# Side-chain preferences of a minibinder for an Aliiglaciecola DUF1415 protein

The starting design was a helical minibinder of 68 residues that lay with its third helix along a largely acidic face of the target, a DUF1415 domain-containing protein from Aliiglaciecola.

Target sequence: MSQHTPSESEQAIGATKAWVDAVVVGLNFCPFAKREVVANSIRYEYLHKYQKSHLKQFLEREIQLLNANTDIETTLLIFGTGLEGFYDYLDALDIADEWIDNSGHRGTYQIASFHPDYIFEGELSNSPANYTNRSPFPMFHLLRESSLEKAIHAHKNPEQIPIDNIRMATSLGEDKLKALLRACLAQ

Starting binder sequence: MSSLEVLKKLIEYQFKNEEVREYGLEKLEEISKTSGGDPEKLIKIFLDLSRDGQKLNRRLFRENRKEE

In silico complex, binder last:
Amino acid sequence: MSQHTPSESEQAIGATKAWVDAVVVGLNFCPFAKREVVANSIRYEYLHKYQKSHLKQFLEREIQLLNANTDIETTLLIFGTGLEGFYDYLDALDIADEWIDNSGHRGTYQIASFHPDYIFEGELSNSPANYTNRSPFPMFHLLRESSLEKAIHAHKNPEQIPIDNIRMATSLGEDKLKALLRACLAQ
Amino acid sequence: MSSLEVLKKLIEYQFKNEEVREYGLEKLEEISKTSGGDPEKLIKIFLDLSRDGQKLNRRLFRENRKEE
């Protein structure tokens, strides 16, 4: 009989999958995410510790994986340690974006940002609106621009998505949104 | 609603800063005029604007926090 104590990686990926199901899909923050969950086309990759000197190599390897594997629609790159501070996370994101611009991947790939303490420019830190981008762990969501183009083309009213997201987050409020995220971590 | 109008609303919701909004809206209008309103070209420019606007928002976020 196998009894399994989840590794650090398995725990983080499990929490992230719970977040995708309960928050991203469950609250409809990304109307296209359910399709990717059903198709099992989301790749979850865990990095135990953020290392600035290795970031570009990881991104290049991940992009080559996506280039070679069209069945993988997107990657959630999950950071275990090193990016707990939101300011440090933004610095890492700047490095990643600059690398994409300079490596020939601009126009093909881009990164959407998720962080446990995410704050949108112009929002208060306690605004429920921030929770569309608050995740159990710091993450880079590596997106194919072709997937984004298809999503915009296919949606009847893509301009309604951010309106609906703000309405949903506000109606739940910060305390319930926090509890949902805590539940994902405790899964 | 036209492709241009849809993408302009997305820019308005994505960015709270007035200067970032105005830049994005102006670029969409420019590309619409020069492309004859081609939806494919408009979406590609929108994706560039979204990405570049996010980079600018991160810089503005840091600048505003330093004042605290």

Early in helix 3, the binder's Ile43, Phe46 and Leu47 met a patch around target Leu148 and Ile152. Further along, binder Arg51, Lys55, Arg58 and Arg62 faced an acidic target helix bearing Asp91, Asp94, Asp97 and Asp101, while binder Phe61 reached the target loop containing Ile119 and Glu121. Binder helix 1 rested against the target's Pro158, Glu159 and Pro162.

Each candidate was made by editing the incumbent, the best design up to that point, and was compared with it. All structures were predicted, and every change in binding was computed from them rather than measured.

## Along the target's acidic helix

The first candidate, Tyr13Ala/Arg62Ile, left the modelled interaction about as strong as before. In binder helix 1, alanine still touched target Pro162 but no longer reached Ile163. Isoleucine kept the contacts with target Tyr87 and Leu90 while giving up the salt bridges to Asp91 and Asp94. The binder's Arg59 now paired with target Asp94, which may have compensated. Neither edit was kept.

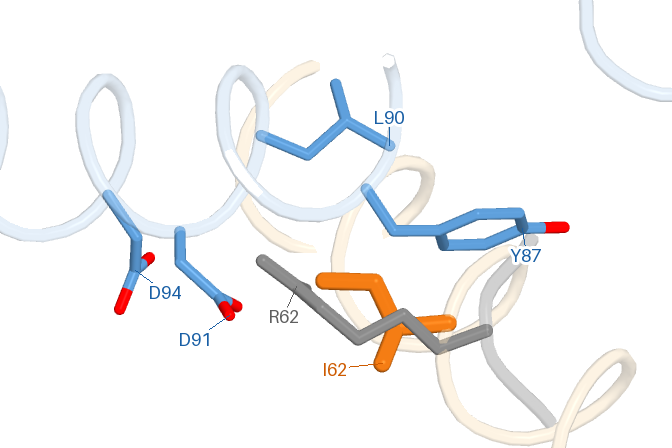
Arg62Ile beside target Tyr87, Leu90, Asp91 and Asp94, with the old side chain gray, the new one orange and target residues blue. The close-ups each come from a single predicted structure, whose polar contacts are dashed; only those that persist from model to model count as bonds in the text.

Arg58Val weakened the modelled interaction. The arginine had lain against target Leu90 and Leu93 while pairing with Asp94 and Asp97, whereas valine merely touched Leu90 and Asp94. A long aliphatic stem with a charged tip probably suited this mixed surface, and a new hydrogen bond from binder Gln54 to target Asp97 did not make up the difference.

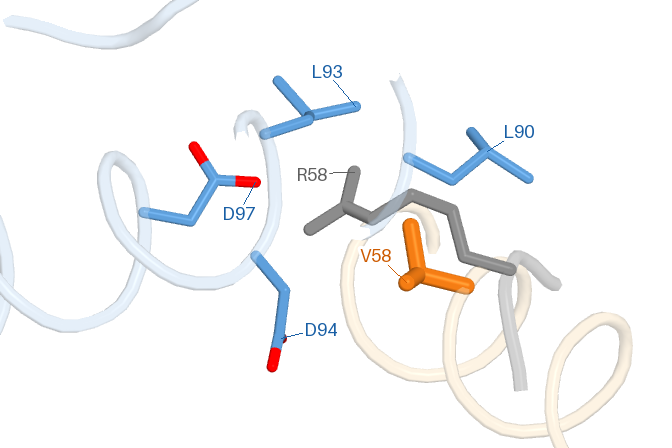
Arg58Val with target Leu90, Leu93, Asp94 and Asp97.

With Arg58Phe, the modelled interaction also became weaker. The ring preserved contact with target Leu90 and Leu93 and added Tyr118, but could not form salt bridges. Nonpolar bulk thus appeared to be no substitute for charge here, and the starting design remained the incumbent.

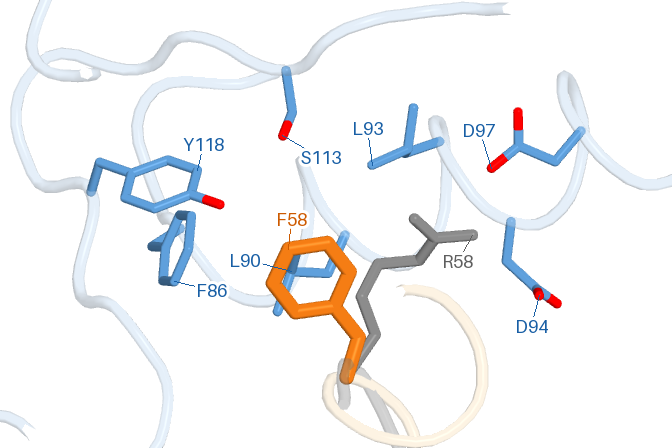
Arg58Phe among target Leu90, Leu93, Asp94, Asp97 and Tyr118.

Arg51Phe strengthened the modelled interaction and was carried forward. In the middle of helix 3, the arginine had formed salt bridges with target Asp97 and Asp101, but it had also sat close to the positive charge of target Arg106. Phenylalanine lay against these same residues, kept the contact with target Gln110 and reached Ile100. Relief of charge repulsion, perhaps helped by nonpolar contact, seems to have outweighed the lost salt bridges.

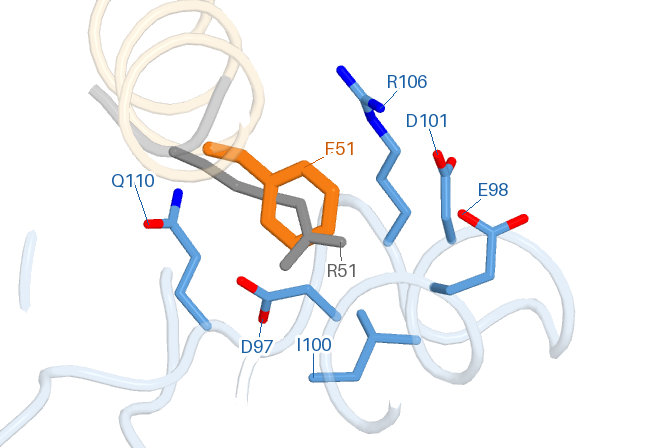
Arg51Phe with target Asp97, Ile100, Asp101, Arg106 and Gln110.

At the adjacent position, Asp52Ser made no appreciable difference to the modelled interaction and was not adopted. The aspartate had paired with target Arg106 while lying near the like-charged Asp101, and serine only grazed Arg106. Removing an attraction and a repulsion together may have left the balance unchanged.

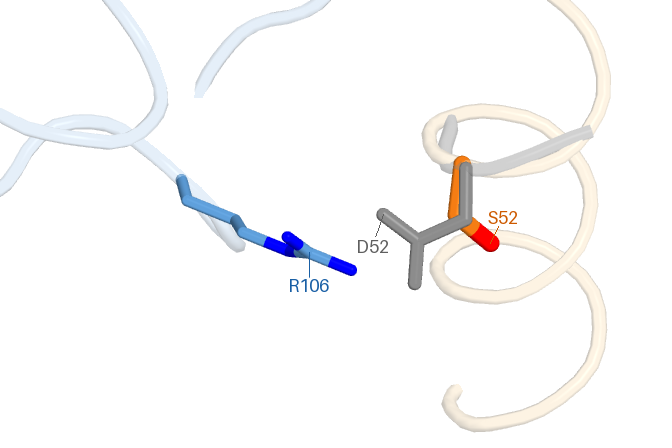
Asp52Ser beside target Arg106.

## Helix 1 and the neighbouring face of helix 3

The modelled interaction grew weaker with Lys9Gln/Tyr13Leu. Glutamine touched target Glu159 as lysine had, though without the complementary charge. Leucine stayed on target Pro162 but lost the tyrosine's contacts with Ile163 and Ile166. Since alanine had been tolerated at binder position 13 in another pairing, the lost charge was a plausible cause, but the edits were not separated.

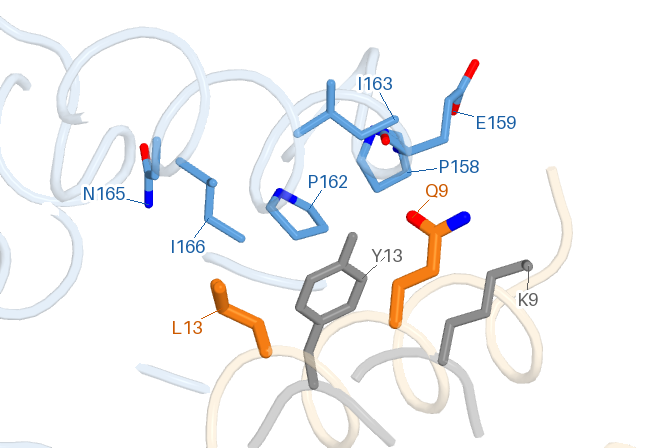
Lys9Gln and Tyr13Leu with target Glu159, Pro162, Ile163 and Ile166.

Phe51Trp/Asn57Tyr gave a weaker modelled interaction than the incumbent. Tryptophan exchanged contact with target Arg106 for Ile111 and hydrogen-bonded to Asp101, while tyrosine bonded to the backbone of target Ile119. However, the binder's Phe61 and Asn64 lost their hydrogen bonds to target Glu121. The larger side chains may have shifted the helix, although neither could be blamed individually.

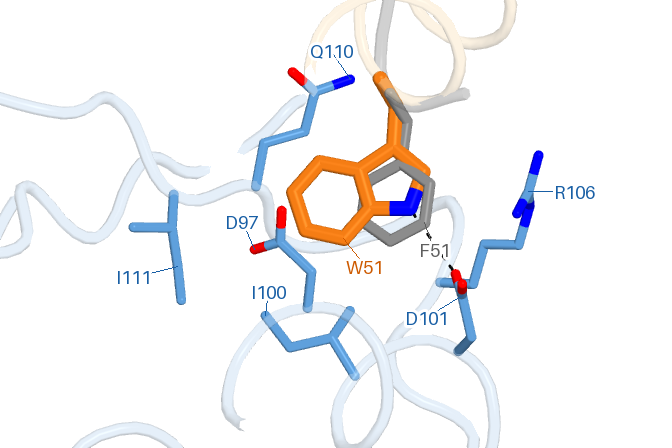
Phe51Trp among target Asp97, Ile100, Asp101, Arg106, Gln110 and Ile111.

After Leu47Phe, the modelled interaction was essentially unchanged. Phenylalanine retained the backbone hydrogen bond to target Gln110 and the contacts with Glu145, Leu148 and Glu149, and extended to Ile152. Its binder neighbours gave ground, possibly cancelling the gain: Ile43 left target His153, Phe46 left target Ile152, and Lys44 lost its salt bridge to target Glu149. Leucine was retained.

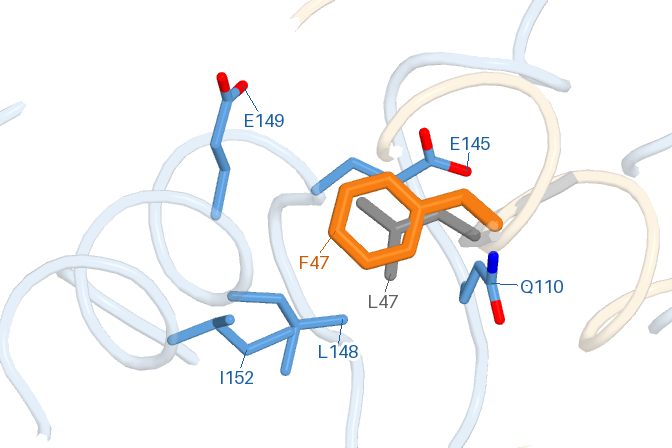
Leu47Phe with target Gln110, Glu145, Leu148, Glu149 and Ile152.

Back in helix 1, Lys9Arg neither strengthened nor weakened the modelled interaction noticeably. Arginine offered target Glu159 the same charge and a similar contact, so the two basic residues appeared interchangeable. The incumbent still differed from the start only by Arg51Phe.

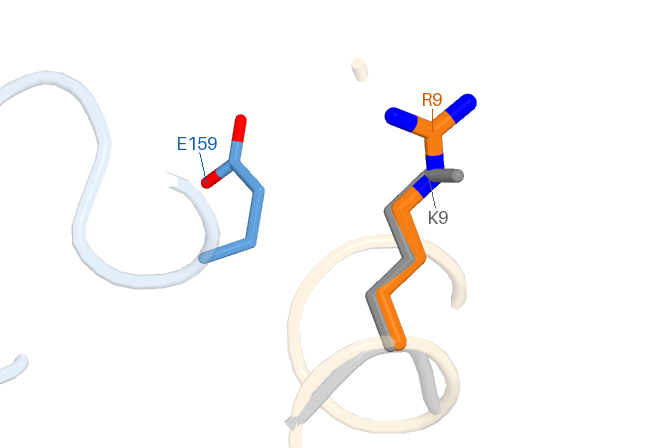
Lys9Arg beside target Glu159.

## The C-terminal part of helix 3

Phe61Gln held the modelled interaction at about the incumbent's level and was not kept. The ring had rested among target Phe86, Tyr87, Leu90 and Ile119. Glutamine touched target Leu90 and Glu121 and formed hydrogen bonds to Tyr118 and the backbone of Ile119, suggesting that polar bonds could replace some nonpolar contact at this site.

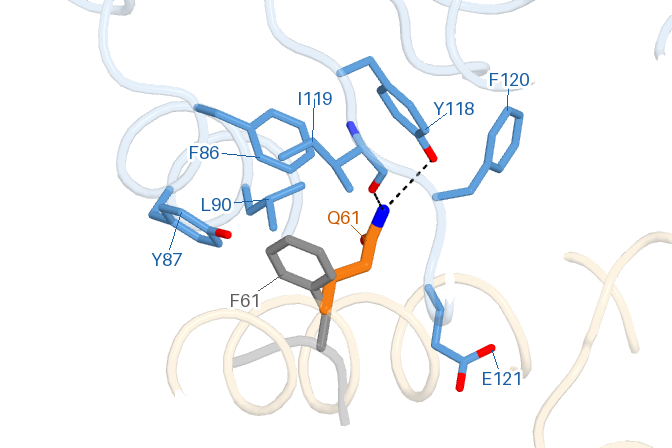
Phe61Gln with target Phe86, Tyr87, Leu90, Tyr118, Ile119 and Glu121.

Combining edits a helical turn apart, Arg58Ile/Phe61Lys weakened the modelled interaction. Isoleucine lay against target Leu90, Leu93 and Asp94 without the arginine's salt bridges, and lysine kept only target Leu90 from the ring's former partners. The result agreed with the earlier replacements of binder Arg58, although the reduced contact at position 61 could also have contributed.

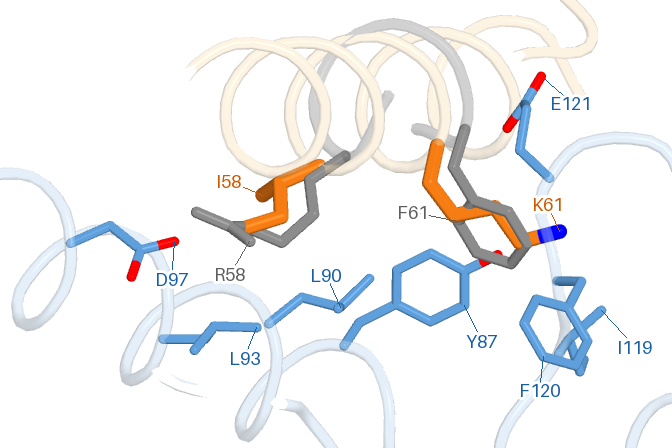
Arg58Ile and Phe61Lys with target Tyr87, Leu90, Leu93, Asp97 and Ile119.

Arg58Pro made the modelled interaction far weaker. This candidate could not be placed reliably on the target, so its contacts were unknown. Proline cannot pair with target Asp94 or Asp97, and it also lacks the amide hydrogen needed for regular helical bonding. Disruption of helix 3 was therefore a likely reason for the size of the loss.

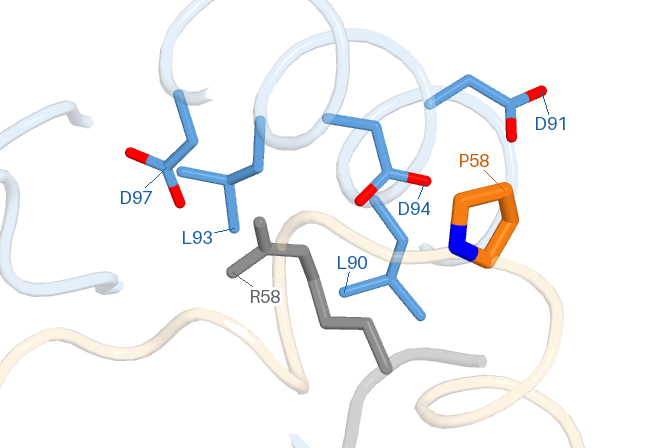
Arg58Pro laid onto the incumbent's pose, near target Leu90, Leu93, Asp94 and Asp97.

With Leu56Lys/Phe61Leu, the modelled interaction became stronger, and both edits joined Arg51Phe in the incumbent. Binder position 56 had no persistent target contact before or after. The new Leu61 fitted against target Phe86, Leu90, Ile119 and Glu121, while binder Leu60 gained contact with target Glu121 and binder Arg65 with target Tyr87. Hydrogen bonds to target Glu121 and Glu123 were lost. The smaller side chain may have let the helix settle differently, or the added lysine may have suited the acidic target at a distance; neither edit was tried alone.

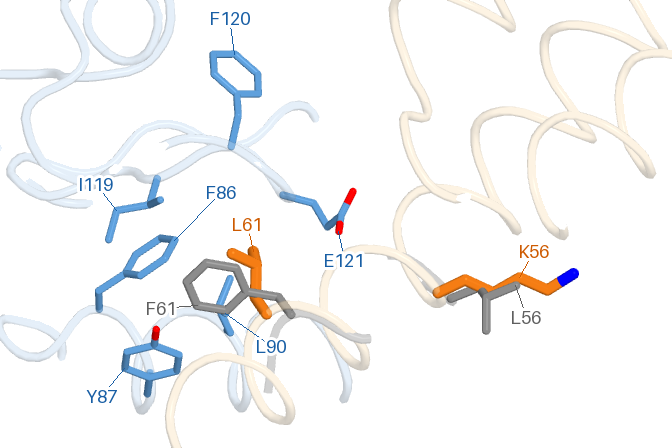
Leu56Lys and Phe61Leu with target Phe86, Tyr87, Leu90, Ile119 and Glu121.

## Around the target loops at Glu123 and Arg106

Lys16His/Glu26Lys produced a weaker modelled interaction than the new incumbent. In the loop after binder helix 1, lysine had touched target Gly122 and formed a salt bridge with Glu123. Histidine instead met target Phe120 and hydrogen-bonded to Glu123. Position 26, in binder helix 2, made no lasting contact in either form, so any part it played was not visible at the interface.

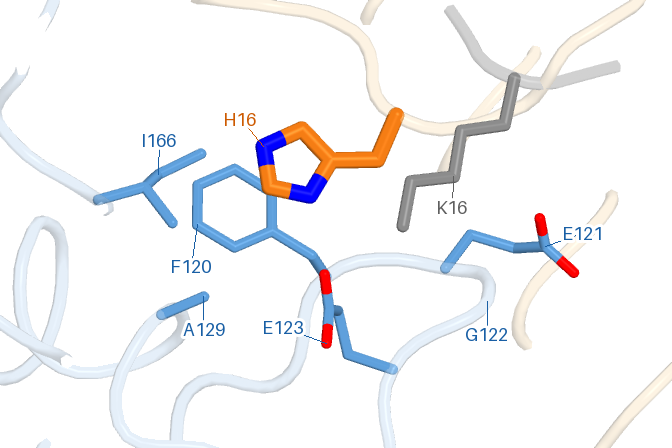
Lys16His near target Phe120, Glu121, Gly122 and Glu123.

The modelled interaction also weakened with Asp52Ile/Arg62Lys. Isoleucine lost the salt bridge to target Arg106 and scarcely reached that residue. Lysine preserved the pairing with target Asp91 and Asp94 but not the hydrogen bond to the backbone of Leu90. Similar losses had been tolerated at each position in earlier candidates, so the contacts did not fully explain this result.

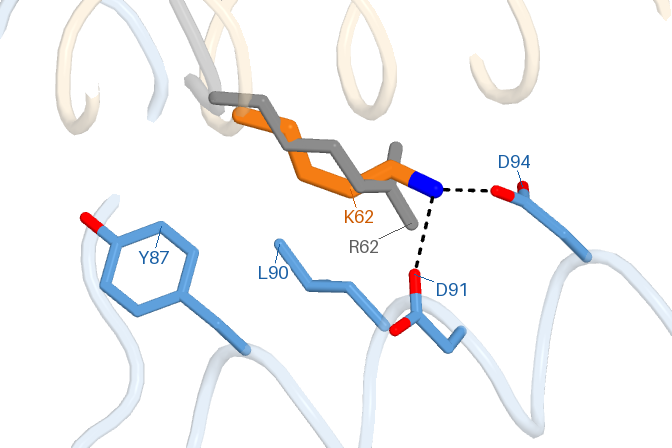
Arg62Lys with target Tyr87, Leu90, Asp91 and Asp94.

Lys16His/Asn57Ala left the modelled interaction much as it was, and the incumbent stood. Histidine lost the salt bridge to target Glu123, but here stayed on Gly122 and bonded to the backbone of Glu121. Alanine touched target Glu121 as asparagine had. That salt bridge thus seemed dispensable, and the earlier loss with histidine may have depended on the accompanying Glu26Lys.

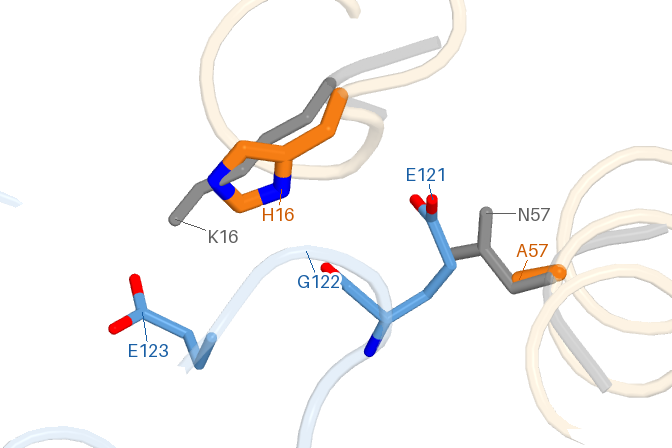
Lys16His and Asn57Ala beside target Glu121, Gly122 and Glu123.

Met1Val/Phe51Val brought no clear change in the modelled interaction and was not adopted. The binder's first residue lost contact with target Glu159. Valine at position 51 kept target Arg106 and Gln110 but no longer reached Asp97, Ile100 or Asp101. A backbone hydrogen bond formed between binder Asp48 and target Arg106 as that between binder Leu47 and target Gln110 disappeared. This tolerance suggested that Arg51Phe had owed more to removing the arginine than to adding a ring.

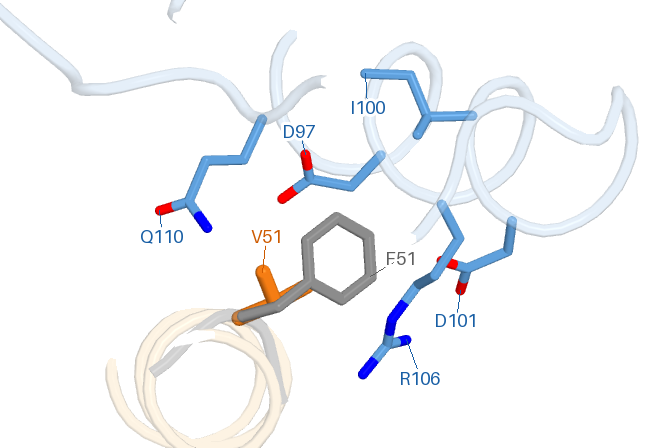
Phe51Val with target Asp97, Ile100, Asp101, Arg106 and Gln110.

## The interface as a whole

The best design was Arg51Phe/Leu56Lys/Phe61Leu, which had a stronger modelled interaction than the starting design and a confidently predicted interface.

Final binder sequence: MSSLEVLKKLIEYQFKNEEVREYGLEKLEEISKTSGGDPEKLIKIFLDLSFDGQKKNRRLLRENRKEE

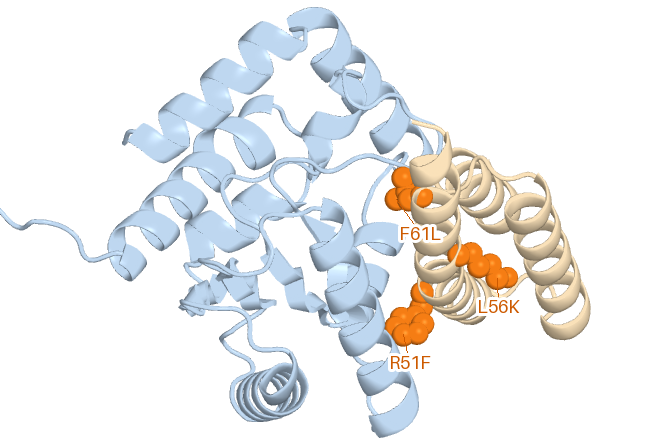
The final complex, with the target pale blue, the binder pale orange and the side chains changed from the start as orange spheres.

The predictions favored a binder whose third helix carried the interface, with nonpolar residues at positions 43, 46 and 47 near target Leu148 and Ile152, and basic residues facing the target's aspartates. The clearest preference was for arginine at binder position 58, which combined contact with the target's leucines and pairing with Asp94 and Asp97. At binder position 51, near target Arg106, they favored an uncharged, nonpolar side chain such as phenylalanine, with valine tolerated in a paired edit. Position 61 accepted phenylalanine or glutamine and did best as leucine accompanied by binder Lys56, while position 9 accepted either lysine or arginine opposite target Glu159.

The predictions argued against nonpolar replacements at binder position 58, above all proline, and against arginine at position 51. Less certainly, they disfavored enlarging positions 51 and 57 together. Even on this acidic surface, the predicted value of a positive charge depended on its immediate neighbours.